The target is an HTH cro/C1-type domain-containing protein.

Target sequence: MSKELKIIKAKIKTRLIELDMTQSELAKQVFVAPSVISELLKYGKGSDYVKEKVVDILGIENPWINH

Starting nanobody, numbered sequentially along the chain: DVQLVESGGGLVQAGGSLRVSCAASGRTSSIDILGWFRQAPGKEREFVAAIYLGDDSLYYADSVKGRFTISRDSAKNTVYLQMNSLKPEDTAVYYCAALPKPTSGTSRGSIRKIYWGQGTQVTVSS

Backbone model:
Amino acid sequence: MSKELKIIKAKIKTRLIELDMTQSELAKQVFVAPSVISELLKYGKGSDYVKEKVVDILGIENPWINH
Amino acid sequence: DVQLVESGGGLVQAGGSLRVSCAASGRTSSIDILGWFRQAPGKEREFVAAIYLGDDSLYYADSVKGRFTISRDSAKNTVYLQMNSLKPEDTAVYYCAALPKPTSGTSRGSIRKIYWGQGTQVTVSS
């Protein structure tokens, strides 16, 4: 796992803790299967839609490519 | 608030087809995502399919991909789930669900209330 992916994963997991939200609950909020969120966190894989909705729900700056 | 009413469930033989419908009423202009979840007895509610109303993007669970088709009638705020090649494993209560858009004054980074319908039973006999 790249250093950048580890930092992204940590950002998301920290935010989940702050919101008292599980990954399963995040998947429900995005309307995807839980495996989609797991793959996003493990491999950085996901559609632009999933990534955009995740950052919207979590209220974080998009860490993937939108700087 | 948003109210969701499912219809069209029933009993069907394996290999058959069924279409379920979900009519949305209330503050429907505030809906961001419409979709379907299902719950079999003794299992957790699981995602089936969704449509993003902003650009009509469609998403399916792997277990139903190629067999189920989600669509909508925007004039009626109605979403449909066409279920083909049904299997006994598809037996569940099917729930319509809606995620609202953030409103003016609602910040990003909060859990949004998902609106759920009462569910419609789909039973697939072998």

None of these binders has been made or tested, so all structures and outcomes are computed predictions.

## Trial 1: Gly35

Q: The binder's Gly35, in CDR1, grazes target Phe31. What does leucine do in its place?

A: It ranks far worse than the starting design, which remains the parent. No reliable pose emerges. Several binder residues surround target Phe31, and leucine probably takes space the ring needs.

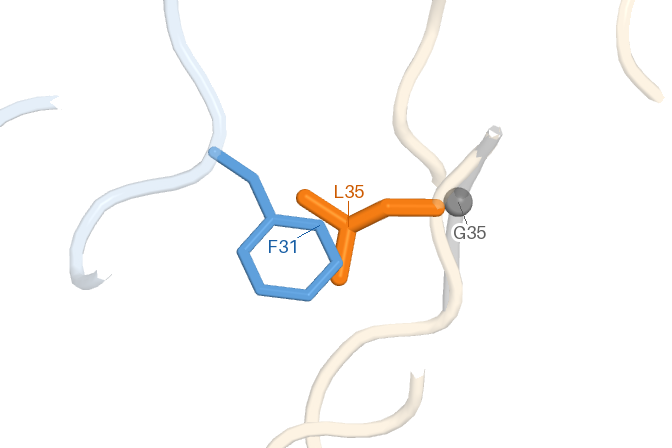
Leucine (orange) in place of Gly35 (gray) beside target Phe31 (blue), with the variant overlaid on the parent's pose. Only one of the repeated predictions is pictured each time, with dashes for its possible hydrogen bonds; some don't hold up in repeat predictions, and the text doesn't count them.

## Trial 2: Ala97

Q: Ala97, in the binder's CDR3, rests against target Phe31. How does leucine fare here?

A: It is far inferior by the score and is dropped. The binder cannot be placed with confidence, again suggesting crowding around the ring.

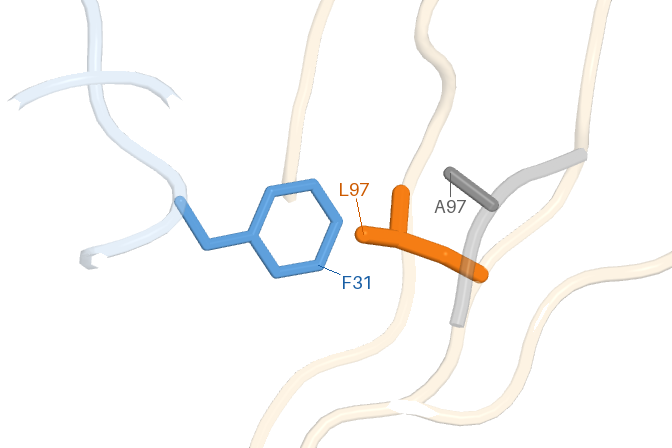
Leucine in place of Ala97, beside target Phe31.

## Trial 3: Ile33, Leu99, Arg112

Q: Binder Ile33 and Leu99 contact target Phe31, with Leu99 also reaching target Gln29. Binder Arg112 touches target Gln29 and Ile57 and pairs with target Asp56. What about glycine in place of Ile33, isoleucine in place of Leu99 and methionine in place of Arg112?

A: The set is predicted to impair binding severely, so the parent stays. There is no dependable pose. Lost packing around target Phe31 is plausible, but no single replacement can be blamed.

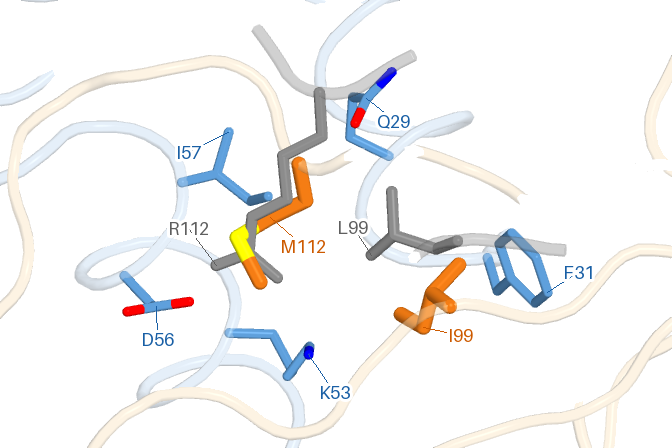
Methionine in place of Arg112 and isoleucine in place of Leu99, near target Gln29, Phe31, Asp56 and Ile57.

## Trial 4: Gly35, Leu99, Ile114

Q: These binder residues all border target Phe31, and Ile114 also meets target Lys28. What follows from asparagine in place of Gly35, isoleucine in place of Leu99 and threonine in place of Ile114?

A: The variant ranks far worse and is discarded. Its pose is uncertain; together, the replacements may distort the ring's pocket and make it too polar.

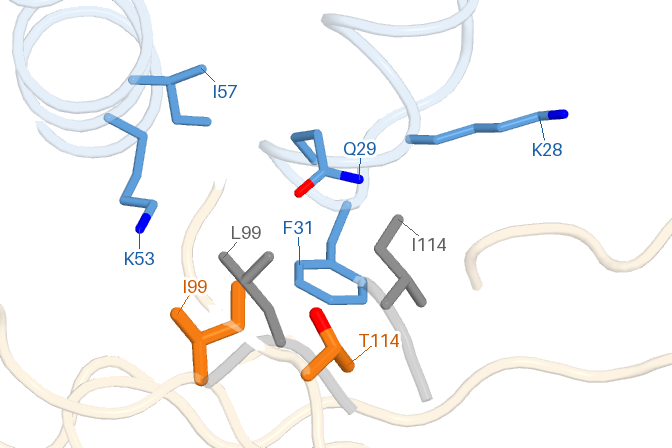
Isoleucine in place of Leu99 and threonine in place of Ile114, near target Lys28, Gln29 and Phe31.

## Trial 5: Ser104, Ser110, Arg112

Q: Binder Ser104 has no steady contact, Ser110 brushes target Gln29 and Ile57, and binder Arg112 forms a salt bridge with target Asp56. How do tyrosine, arginine and alanine fare in their respective places?

A: They are inferior by the score and are not kept. Tyr104 finds no steady partner, while Arg110 and Ala112 make backbone hydrogen bonds with target Ile57 and Gln29, respectively. Losing Arg112's side-chain contacts, including its packing against target Ile57, may contribute.

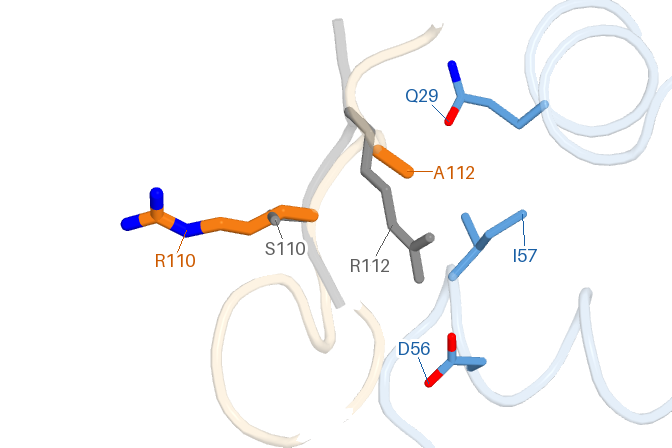
Alanine in place of Arg112 and arginine in place of Ser110, near target Gln29, Asp56 and Ile57.

## Trial 6: Asp56, Ser110, Arg112

Q: The binder's own Asp56, in CDR2, makes no lasting contact, while Ser110 and Arg112 border target Gln29 and Ile57. What if they become glycine, valine and leucine, respectively?

A: The ranking is about level, and the parent stays. Val110 and Leu112 touch the target only lightly, and the salt bridge disappears. Binder Gly109 loses its backbone hydrogen bond to target Ile57, while binder Arg45 gains one to target Lys28, perhaps compensating.

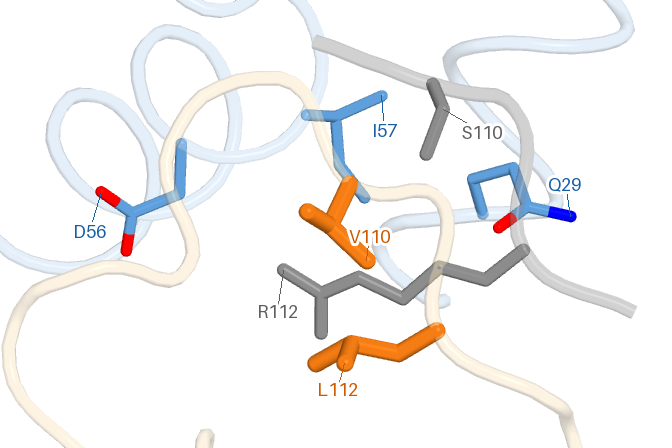
Leucine in place of Arg112 and valine in place of Ser110, near target Gln29, Asp56 and Ile57.

## Trial 7: Asp56, Ser107, Ile111

Q: Binder Asp56 and Ser107 lack steady contacts, and Ile111 lies against target Met21. What comes of glycine in place of Asp56, tyrosine in place of Ser107 and glutamine in place of Ile111?

A: This design ranks better and becomes the parent. Gln111 retains target Met21 and adds target Gln29, although binder Gly109 loses its backbone hydrogen bond. Glutamine may suit this partly polar patch. Binder Gly56 and Tyr107 make no steady contact but could help through loop shape, so the credit cannot be assigned.

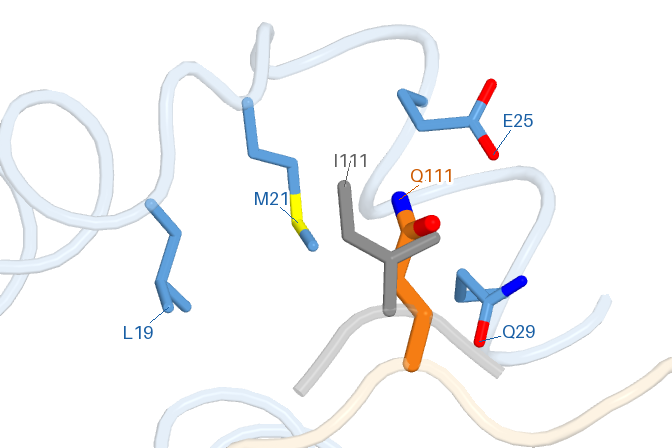
Glutamine in place of Ile111, near target Leu19, Met21, Glu25 and Gln29.

## Trial 8: Ile33, Leu34, Tyr59

Q: Binder Ile33 now meets target Val30, Phe31 and Lys53, and binder Leu34 skims that Phe31. Binder Tyr59 covers target Val32 and Val50 and hydrogen-bonds to target Ser47. What about leucine, phenylalanine and threonine in their respective places?

A: The trio is predicted to impair binding and is dropped. Leu33 contacts target Phe31 and Tyr49, Phe34 stays marginal, and Thr59 loses the hydrogen bond and most packing. Binder Tyr52 also lets go of target Val30, Val32 and Val50. These losses probably outweigh the contacts gained elsewhere.

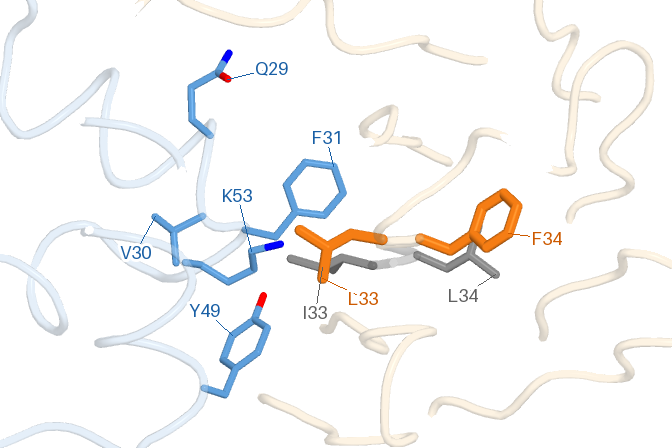
Leucine in place of Ile33 and phenylalanine in place of Leu34, near target Val30, Phe31, Tyr49 and Lys53.

## Trial 9: Gly35, Ala50, Gly109

Q: Binder Gly35 and Ala50 flank target Phe31, while binder Gly109 passes close to target Leu19, Ile57 and their neighbours. What happens with tyrosine in place of both glycines and isoleucine in place of Ala50?

A: The result is far inferior by the score, leaving the parent unchanged. No trustworthy pose is found. Each replacement adds bulk near the target, so any could clash.

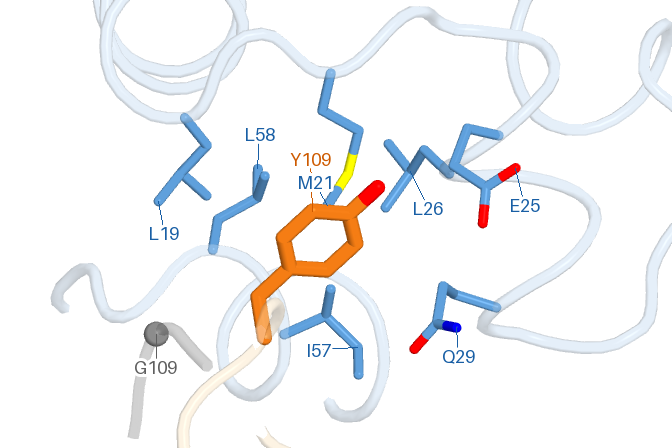
Tyrosine in place of Gly109, overlaid on the parent's pose near target Leu19, Met21, Ile57 and Leu58.

## Trial 10: Gly54

Q: Gly54, in the binder's CDR2, just reaches target Tyr49. What does arginine do in its place?

A: It is predicted to improve binding and is carried forward. Arg54 lies along target Tyr49, makes a backbone hydrogen bond with it and forms a salt bridge with target Glu52. Binder Asp32 also gains a hydrogen bond to that tyrosine. A long side chain with a positive tip seems well matched to a ring beside an acid.

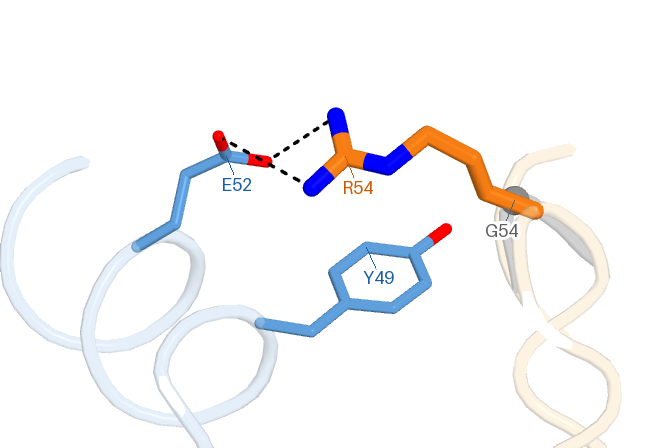
Arginine in place of Gly54, near target Tyr49 and Glu52.

## Trial 11: Arg108

Q: Binder Arg108 makes glancing contact with target Gly59 and Glu61. How does serine compare?

A: It ranks about the same and is not adopted. Ser108 brushes target Asp56 and Gly59, and binder Tyr107 settles against target Ile60. The arginine apparently contributes little.

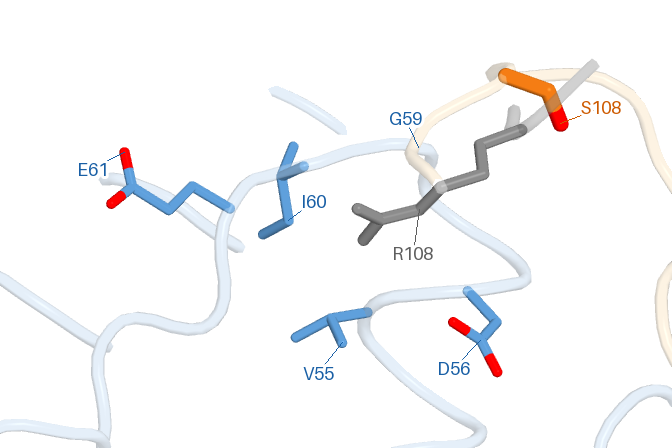
Serine in place of Arg108, near target Asp56, Gly59, Ile60 and Glu61.

## Trial 12: Arg108 again

Q: What about lysine in place of the same lightly engaged Arg108, preserving its charge?

A: Predicted binding is essentially unchanged, and the parent stays. Lys108 has no steady contact, consistent with a tolerant position at the interface's edge.

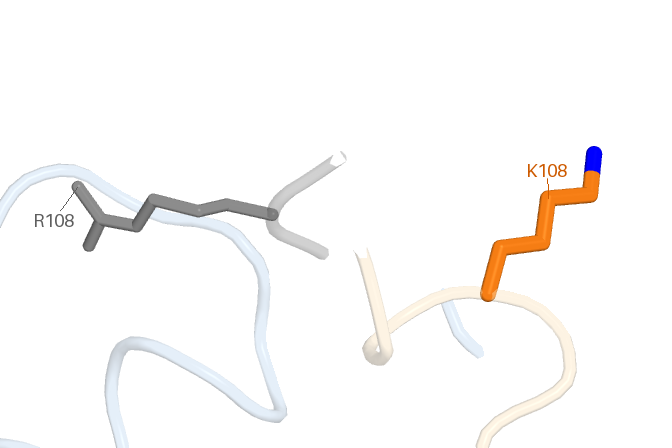
Lysine in place of Arg108, with the parent overlaid on the new pose and no target residue near enough to draw.

## Trial 13: Tyr52

Q: Tyr52, in the binder's CDR2, hydrogen-bonds to the backbone of target Val30 and nestles among target Val32, Tyr49, Val50 and Lys53. How does tryptophan fare in its place?

A: It ranks far worse and is rejected. Trp52 meets target Tyr49, Glu52 and Lys53 but loses the hydrogen bond and the valines. Binder Asp32 also loses its hydrogen bond to target Tyr49. The larger ring, lacking a hydroxyl, probably cannot sit where tyrosine does.

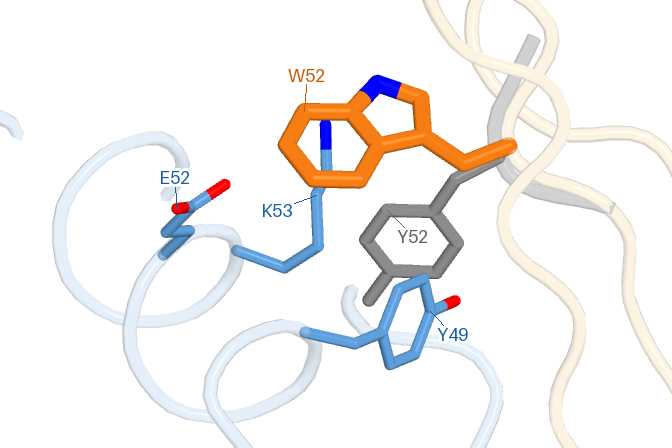
Tryptophan in place of Tyr52 near target Tyr49, Glu52 and Lys53, with the parent overlaid on the new pose.

## Trial 14: Tyr52 again

Q: With those same contacts at stake, what does the smaller histidine do in place of Tyr52?

A: Histidine is inferior by the score, so tyrosine stays. His52 retains only target Tyr49, and new CDR3 contacts apparently fail to compensate. Both tyrosine's reach and its hydroxyl seem to matter.

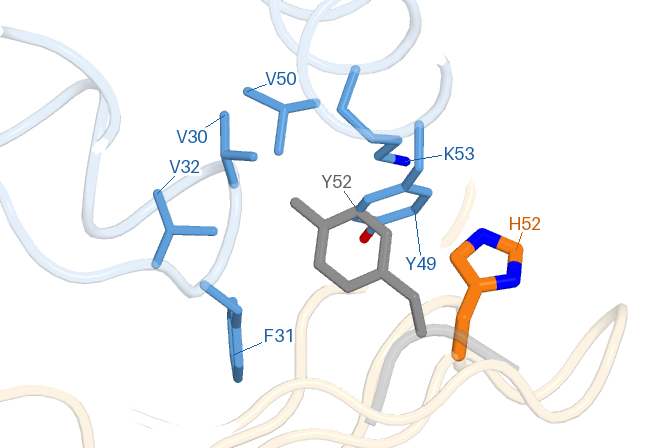
Histidine in place of Tyr52, near target Val30, Val32, Tyr49, Val50 and Lys53.

## Trial 15: Ile33

Q: Binder Ile33 sits against target Phe31 and Lys53. What is the effect of serine in its place?

A: It is predicted to impair binding greatly and is dropped. Ser33 still touches target Phe31 and hydrogen-bonds to target Lys53, while binder Arg54 loses its backbone bond to target Tyr49. The new polar contact probably cannot replace isoleucine's hydrophobic bulk.

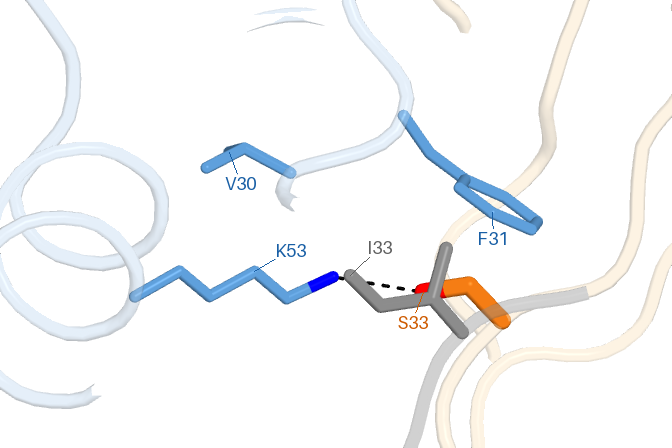
Serine in place of Ile33, near target Val30, Phe31 and Lys53.

## Trial 16: Arg112

Q: Binder Arg112 forms a salt bridge with target Asp56 and lies near the like charge of target Lys53. What does leucine alone do in its place?

A: It is superior by the score and joins the parent. Leu112 rests against target Ile57, binder Pro102 meets target Asp56, and binder Asp32 adds a backbone hydrogen bond to target Tyr49, though it nears the like charge of target Asp56. Hydrophobic packing and relief from the lysine's repulsion may outweigh the lost salt bridge. In trial 6, with another parent and other replacements, leucine lacks this packing.

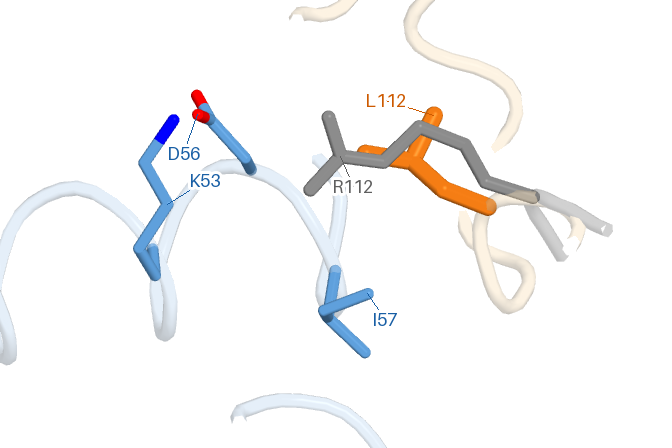
Leucine in place of Arg112, near target Lys53, Asp56 and Ile57.

## Trial 17: Tyr52 with Leu112

Q: Binder Tyr52 still bonds to target Val30 and contacts target Val32, Tyr49, Val50 and Lys53. How does tryptophan fare in this parent?

A: Again it ranks far worse and is discarded. Trp52 gives up the hydrogen bond and the valines, and binder Asp32 loses contacts with target Tyr49 and Lys53. The repeat suggests a local misfit.

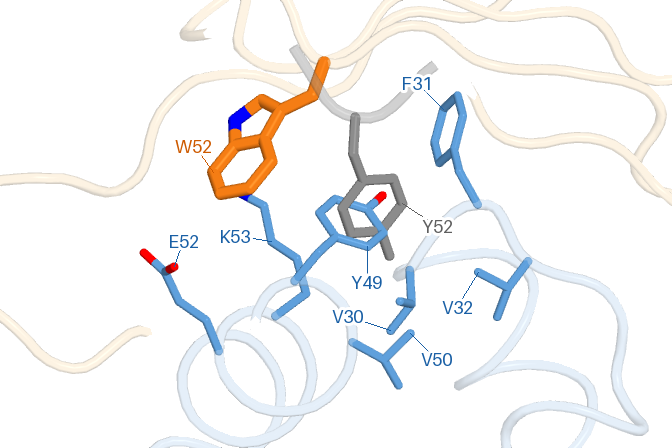
Tryptophan in place of Tyr52, near target Val30, Val32, Tyr49, Glu52 and Lys53.

## What the predictions favor

The best design, from trial 16, ranks far better than the start. It carries arginine in place of Gly54, glycine in place of Asp56, tyrosine in place of Ser107, glutamine in place of Ile111 and leucine in place of Arg112, and its interface is predicted with confidence.

Final sequence: DVQLVESGGGLVQAGGSLRVSCAASGRTSSIDILGWFRQAPGKEREFVAAIYLRDGSLYYADSVKGRFTISRDSAKNTVYLQMNSLKPEDTAVYYCAALPKPTSGTYRGSQLKIYWGQGTQVTVSS

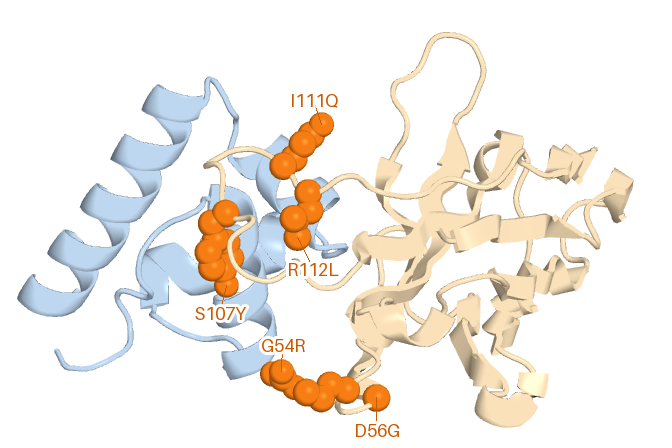
The final complex, with the target pale blue, the binder pale orange and the replaced side chains as orange spheres.

The predictions favor a snug hydrophobic pocket for target Phe31. The binder lines it with Ile33, Phe37, Phe47, Leu99 and Ile114, while small residues at 35, 50 and 97 appear to leave room for the ring.

Beside the pocket, they favor tyrosine at binder position 52 to reach the target's backbone, and probably at 59 too. Binder Arg54 and Asp32 engage target Tyr49 and supply opposite charges for target Glu52 and Lys53. Leucine at binder position 112 suits target Ile57, whereas position 108 tolerates serine or lysine.

On the binder, the predictions argue against added bulk at 35 or 97, a small polar residue at 33, and tryptophan or histidine at 52.